# Shaping a nanobody against an NTF2 family protein

The target is a nuclear transport factor 2 (NTF2) family protein from *Rhizobium meliloti*, possibly a single domain of it. The site spans helix, strands and loops, mixing hydrophobic side chains with charged ones.

Target sequence: MTRTLDGWRIVHEHNDADIYAATYLPEAVLIFPGIGRIDVDTAVEAIRGENAAGRHWAEVSFSAETAVEVAAGTCLLAYHADARWNDQPTAEAVDCLTVYVKRDGRWRVAAHQQTASA

Starting nanobody: DVQLVESGGGLVQPGGSLRLSCAASGFTFSSYVMGWFRQAPGKEREFIGAIGGKGGNTYYAVSEKGRFTISRDNSKNTLYLQMNSLRPEDTAVYYCAAAKSLLGFRQPGGDSYWGQGTLVTVSS

Backbone model:
């Protein structure tokens, strides 16, 4: 669980679309506030655009983590994320639910949803 | 200095078509992701879709049913939305937006620029 959250931070801090694509299942469901549902290919392209613009997360922290294995090879992780872009003065706060499935001996993301925190 | 000005809104009958335009100035248009959003009365703003600057890849909301087409003309600094088979529930103010990446639209008003909107009314 912690290594997966570190992977999320590394992807965003280094704008590494290849790590993102390796972590997410191609069929994964992604939901973002203000945008709604997008697929993994769209998210990878968005990260590439951020990298080309020189944008990355400057600070990322996770809190209030709760992990639940609901079935063999299926885990839900609920957490709070505070993240600040390198070109913004203030952090964004989101509450997250991420679903992990074990596929071919590796934990992969099957779903990720963000909700804007007040 | 940055300006996004939507035009082409108006009254149209159900089943009709309408093309919206968004004229952009004050930034390097071709380096920005351009997006269309709408807000119906009493509802939250809804993402319609976006188009990348270079190569022109399009990204539509999953809920989009294929009636709308996004395009851009970088030589004219103009974004377009072609709307077909319009229905009364498409009545909304339509907004043009610009961001450095698609995910820049996640928090409206942050690192994104927005137009004033153009009203589209679909009614018989």
């Amino acid at each position: 669980m912690t290594r997966t959250l570190d992977g999320w931070r590394i992807v965003h801090e280094h704008n590494d679309a290849d790590i993102y694509a390796a972590t997410y299942l191609p069929e994964a469901v992604l939901i973002f506030p203000g945008i709604g549902r997008i697929d993994v290919d769209t998210a990878v392209e968005a990260i590439r655009g951020e990298n080309a613009a020189g944008r990355h997360w400057a600070e990322v922290s996770f809190s209030a983590e709760t992990a639940v294995e609901v079935a063999a090879g299926t885990c839900l992780l609920a957490y709070h994320a505070d993240a600040r872009w390198n070109d913004q003065p203030t952090a964004e706060a989101v509450d997250c639910l991420t679903v992990y499935v074990k596929r071919d001996g590796r934990w992969r993301v099957a779903a990720h949803q963000q909700t804007a925190s007040a | 200095d940055v300006q996004l000005v939507e035009s082409g809104g108006g009254l149209v009958q159900p089943g009709g078509s309408l093309r919206l335009s968004c004229a952009a100035s004050g930034f390097t248009f071709s380096s920005y992701v351009m997006g269309w959003f709408r807000q119906a009365p009493g509802k939250e703003r809804e993402f319609i879709g976006a188009i990348g600057g270079k190569g022109g890849n399009t990204y539509y909301a999953v809920s989009e049913k294929g009636r709308f087409t996004i395009s851009r003309d970088n030589s004219k600094n103009t974004l377009y939305l072609q709307m077909n088979s319009l229905r009364p529930e498409d009545t909304a103010v339509y907004y043009c937006a610009a961001a450095k990446s698609l995910l820049g639209f996640r928090q409206p008003g942050g690192d994104s620029y927005w137009g004033q909107g153009t009203l589209v009314t679909v009614s018989s």

Numbering runs sequentially along each chain and follows no antibody scheme. All structures here are predicted, and every verdict on binding is computed from them rather than measured.

Initially, the nanobody's framework and CDR2 rest against target Ile35, Arg37, Thr42 and Glu45, while CDR3 supplies the other main contacts. Each step makes substitutions in the nanobody that is the running best.

## CDR3 against the target's strands and loops

Step 1, p.Arg106Trp/p.Gln107Phe, is predicted to weaken binding greatly. Binder Arg106 lies against target Phe32, forms a salt bridge with Glu92 and hydrogen-bonds to Gln114, while binder Gln107 has no consistent partner. The variant cannot be placed reliably, perhaps partly because tryptophan cannot replace that charge pair.

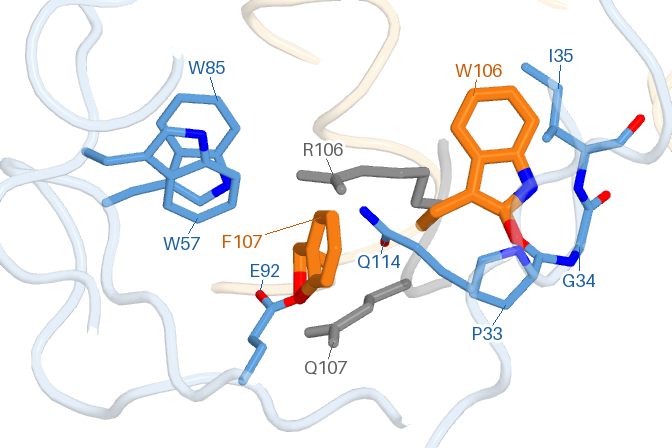
The substitutions p.Arg106Trp/p.Gln107Phe near target Glu92 and Gln114, with old side chains gray, new ones orange and target residues blue. Throughout, dashed lines are the polar contacts of just the one model drawn; only those that persist from model to model count as bonds in the text.

With p.Leu102Lys/p.Asp111Asn, step 2 ranks far lower. Binder Leu102 grazes target Ile35, Thr42 and Ala46, and binder Asp111 pairs with target Arg55. No dependable complex emerges; either a charge near nonpolar surface or the loss of the acid could be responsible.

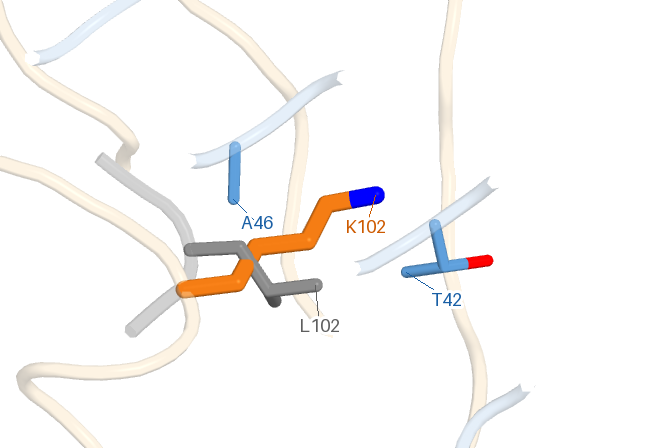
The substitution p.Leu102Lys beside target Thr42 and Ala46.

Step 3 tries p.Phe105Trp/p.Arg106Gly, and predicted binding is sharply reduced. Tryptophan adds bulk where binder Phe105 meets target Ile35, while glycine removes the side chain that reaches target Glu92 and Gln114. The variant's placement is uncertain, and the effects cannot be separated.

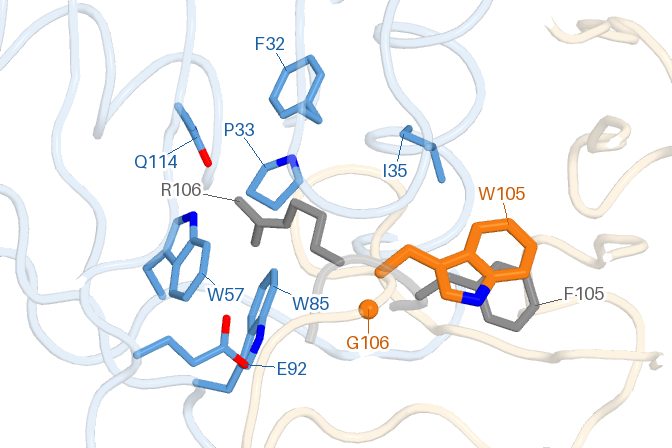
The substitutions p.Phe105Trp/p.Arg106Gly with target Phe32, Ile35 and Glu92.

For p.Leu103Val/p.Gly104Pro in step 4, the predicted effect is strongly negative. Binder Leu103 rests on target Phe32, whereas binder Gly104 makes no lasting contact. Valine may be too short, or proline may distort the loop, but there is no trustworthy complex to inspect. The starting design remains the running best.

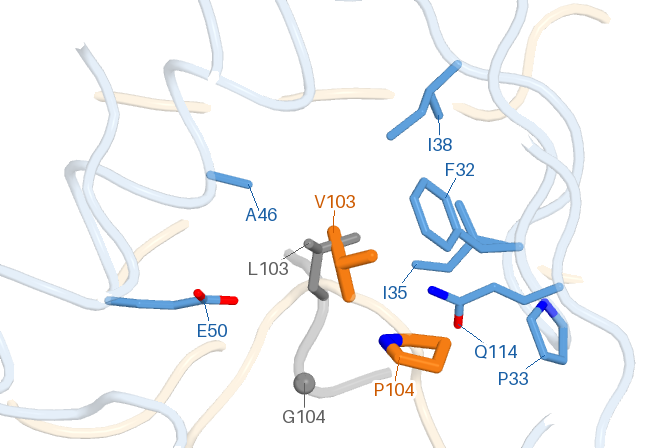
The substitutions p.Leu103Val/p.Gly104Pro near target Phe32, Ile35 and Glu50.

## CDR3 and the charged residues

Step 5, p.Lys100Arg/p.Asp111Glu, is predicted to strengthen binding. Binder Lys100 only brushes target Asp87, but arginine forms a salt bridge with it, despite approaching the positive target Arg55. Binder Glu111 keeps the bridge to Arg55 and sheds aspartate's unfavorable closeness to Asp87. Either change could improve the charge pairing, and both enter the running best.

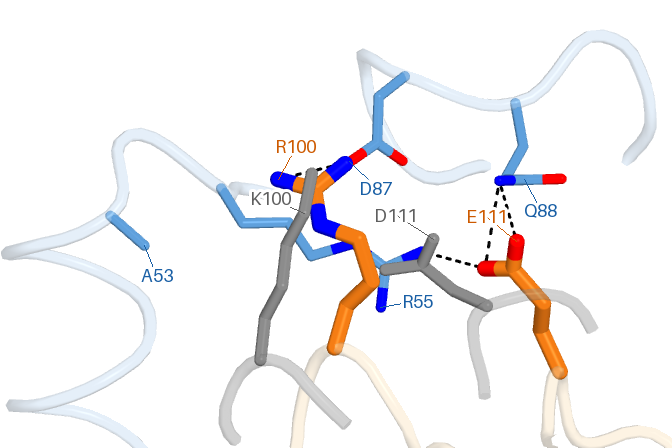
The substitutions p.Lys100Arg/p.Asp111Glu with target Arg55 and Asp87.

In step 6, p.Arg100Val/p.Gln107Phe is expected to hurt badly. Valine cannot keep the bridge to target Asp87. In the running best, binder Gln107 now touches target Gly34 and shares a backbone hydrogen bond with Pro33, an arrangement phenylalanine might disturb. The variant has no well-defined position on the target.

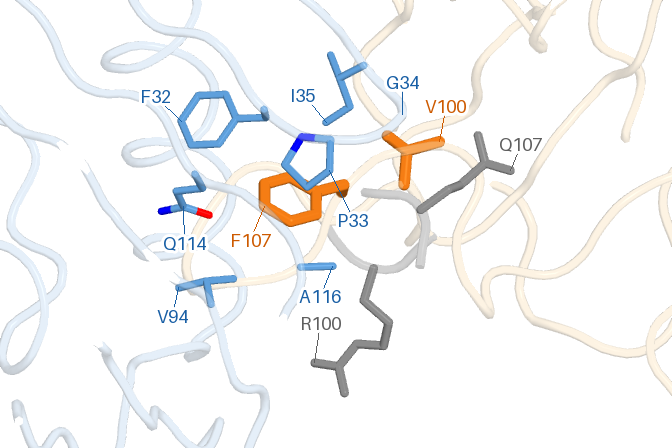
The p.Arg100Val/p.Gln107Phe variant overlaid on the earlier design's pose, near target Pro33 and Gly34.

Step 7 brings p.Arg100Tyr/p.Arg106Ile and ranks much lower. These arginines pair with target Asp87 and Glu92, respectively, and neither replacement is charged. Lost charge pairing is a plausible cause, though the modelled complex is too uncertain to confirm it.

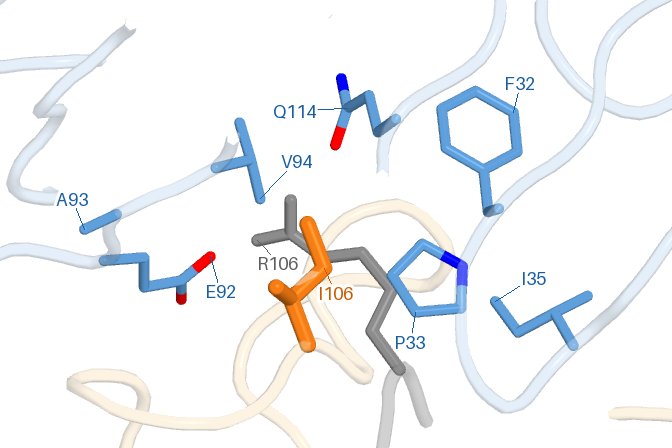
The substitution p.Arg106Ile among target Phe32, Glu92 and Gln114.

## The helix face and its surroundings

With p.Ser101Gly/p.Leu103Phe in step 8, predicted binding is improved. Where leucine leans on target Phe32, phenylalanine also reaches target Ile35, Ile38, Ala43, Ala46, Ile47, Glu50 and Trp85, and its backbone hydrogen-bonds to Glu50. Glycine gives up serine's hydrogen bond to target Arg55 and most of its contact with Glu50. Fuller hydrophobic packing is a likely explanation, although neither substitution is tested alone. Both carry forward.

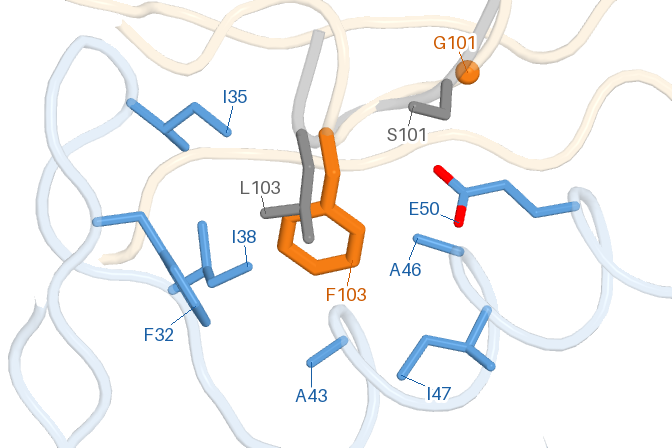
The substitutions p.Ser101Gly/p.Leu103Phe with target Phe32, Ile38, Ala46 and Glu50.

Step 9, p.Leu102Met/p.Gly110His, is predicted to weaken binding. Methionine extends leucine's contact with target Ala46 to Ile35 and Ile38, adding a backbone hydrogen bond to Glu50. Histidine skims target Gln88 and Thr90, where glycine had no steady partner. However, binder Gln107 loses its backbone bond to target Pro33, and binder Pro108 leaves target Ala116. These losses may outweigh the gains.

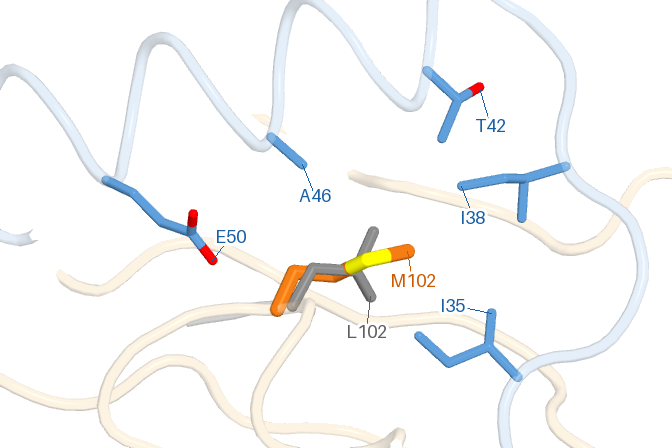
The substitution p.Leu102Met near target Ile35, Ile38 and Ala46.

For step 10, p.Gly104Asp/p.Pro108Gly, the predicted effect is positive. Binder Gly104 hardly reaches target Arg55; aspartate forms a salt bridge with it and hydrogen-bonds to target Trp85, though it sits near the negative Glu92. Binder Gly108 gives up proline's contact with target Ala116, which binder Gln107 takes over, and binder Phe103 loses its hold on target Ile35 and its bond to Glu50. The new charge pair, a freer backbone or both may help. This becomes the running best.

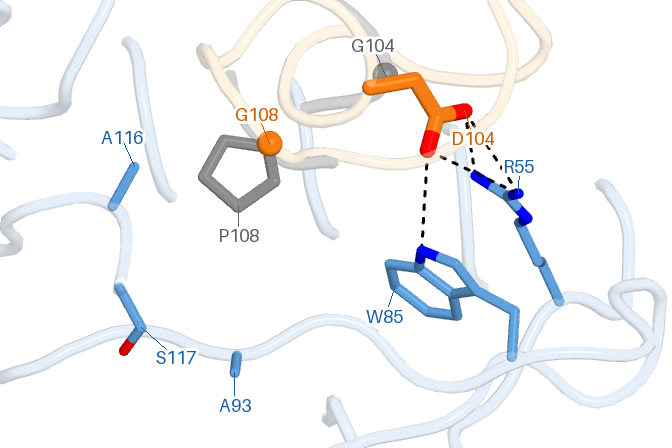
The substitutions p.Gly104Asp/p.Pro108Gly with target Arg55, Trp85 and Ala116.

Step 11 makes p.Asn57Gln in CDR2, and predicted binding is essentially unchanged. A hydrogen bond to target Glu45 gives way to packing against the same residue, apparently an even trade. The running best keeps asparagine.

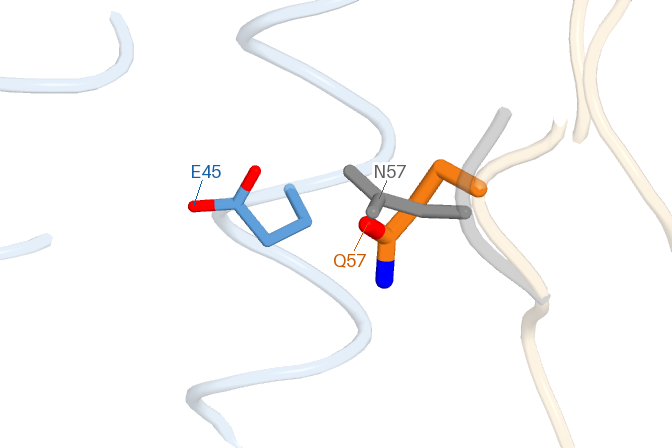
The substitution p.Asn57Gln beside target Glu45.

In step 12, p.Gly101Tyr ranks higher. Glycine scarcely meets target Glu50 and Arg55, whereas tyrosine lies against both and against Ala53. The ring probably helps by covering this surface at the helix end, even though binder Arg100 loses its bridge to target Asp87. Binder Asp104 also no longer sits close to target Glu92. Tyrosine joins the running best.

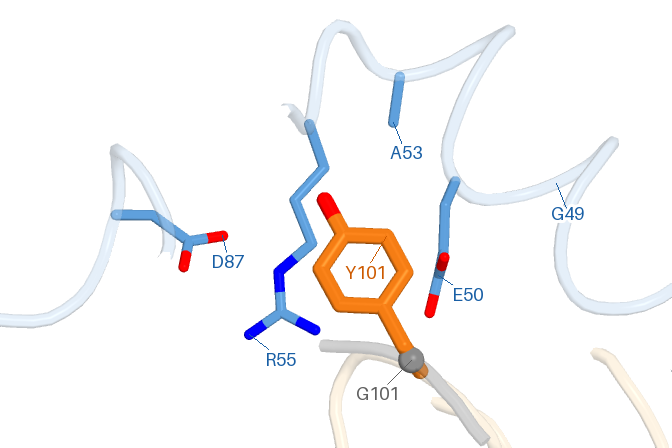
The substitution p.Gly101Tyr with target Glu50, Ala53 and Arg55.

Step 13, p.Tyr101Gln/p.Asp104Glu, is expected to hurt considerably. Glutamine retains contact with target Glu50 but not Ala53 or Arg55, while glutamate preserves the salt bridge to Arg55 and also rests against it. Losing the ring's coverage may explain the drop, though the longer acid could contribute.

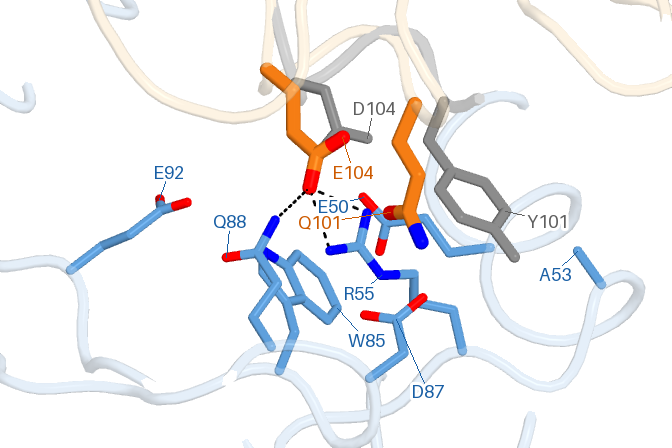
The substitutions p.Tyr101Gln/p.Asp104Glu near target Glu50, Ala53 and Arg55.

## The hydrophobic patch between helix and strands

With p.Phe103Lys/p.Gly110Ile in step 14, predicted binding is greatly reduced. Phenylalanine's contacts with target Phe32, Ile38, Ala43 and Ala46 give way to lysine's with Glu50 and Trp85, suggesting that a charge suits this patch poorly. Isoleucine settles against target Gln88, which glycine only grazes, but binder Phe105 and Gln107 lose their packing against target Ile35 and Ala116, respectively.

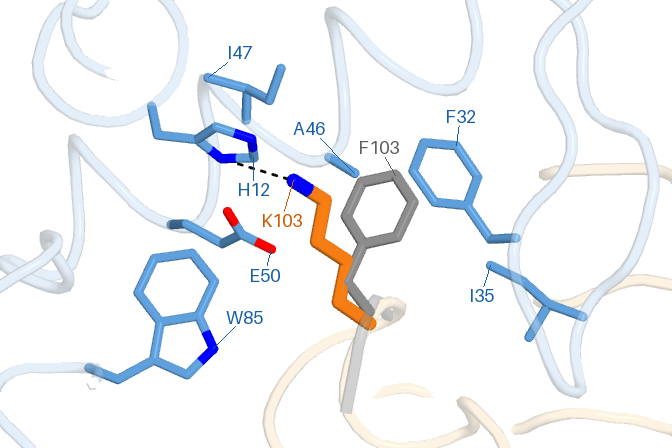
The substitution p.Phe103Lys among target Phe32, Glu50 and Trp85.

Step 15, p.Leu102Tyr, ranks far lower. Tyrosine keeps leucine's contact with target Ala46 and adds Ile35 and Thr42. Meanwhile, binder Tyr59, Val62 and Phe105 lose their respective contacts with target Ala46, Asp39 and Ile35. The larger ring seems to gain its place by displacing other parts of the interface.

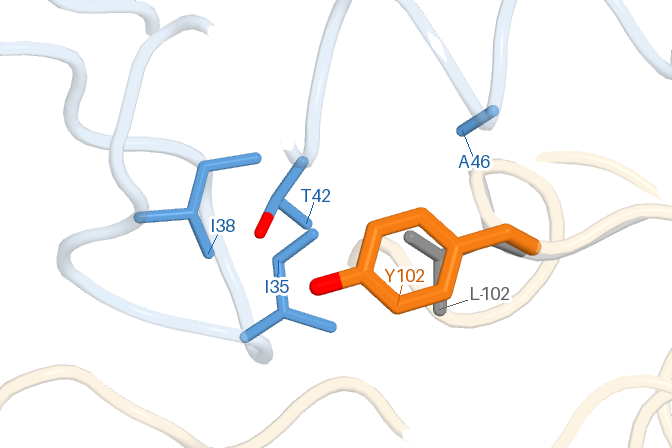
The substitution p.Leu102Tyr beside target Ile35, Thr42 and Ala46.

In step 16, p.Phe103Tyr/p.Arg106Glu has a strongly negative predicted effect. Tyrosine would bring a hydroxyl into phenylalanine's nonpolar surroundings, and glutamate would face target Glu92 with a like charge in place of a salt bridge. Both explanations are tentative, since no reliable bound arrangement appears.

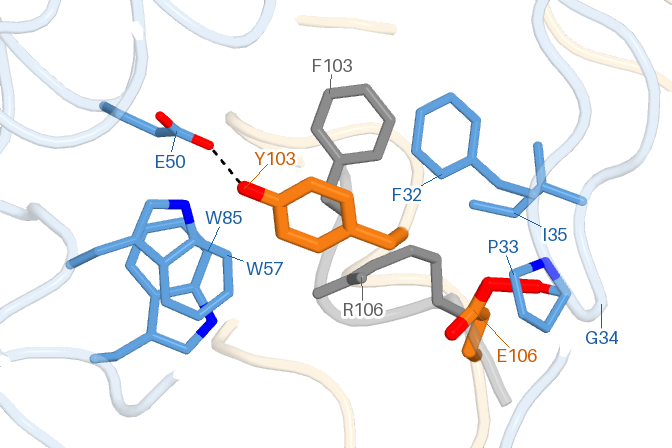
The substitutions p.Phe103Tyr/p.Arg106Glu near target Phe32, Ile35 and Trp85.

## The whole interface

The overall best is the design from step 12, which ranks far higher than the start and has a confidently predicted interface. It carries p.Lys100Arg/p.Ser101Tyr/p.Leu103Phe/p.Gly104Asp/p.Pro108Gly/p.Asp111Glu.

Final nanobody: DVQLVESGGGLVQPGGSLRLSCAASGFTFSSYVMGWFRQAPGKEREFIGAIGGKGGNTYYAVSEKGRFTISRDNSKNTLYLQMNSLRPEDTAVYYCAAARYLFDFRQGGGESYWGQGTLVTVSS

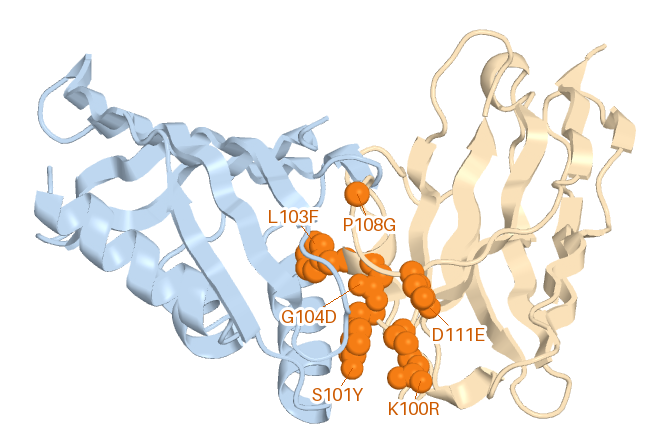
The final complex, with the target pale blue, the binder pale orange and side chains that differ from the start as orange spheres.

The predictions favor a CDR3 that combines aromatic packing with matched charges. That means phenylalanine at binder position 103 against target Phe32, Ile38, Ala43 and Ala46, and tyrosine at binder position 101 across target Glu50, Ala53 and Arg55. Binder Asp104 offers an acid to target Arg55, while binder Arg106 engages target Glu92 and Gln114. Every replacement of Arg106 ranks far lower, though each comes with another substitution. Binder Arg100, Gly108 and Glu111 also arrive in paired substitutions, so their individual value is unresolved.

Around this center, the modelled interface rests on binder Phe47 and Phe105 at target Ile35, binder Tyr59 on the helix, and backbone hydrogen bonds from binder Val62 and Gln107 to target Arg37 and Pro33. The predictions favor keeping leucine at binder position 102, and avoiding polar groups at 103, loss of the positive charge at 106, and added bulk that costs contacts elsewhere around the hydrophobic patch.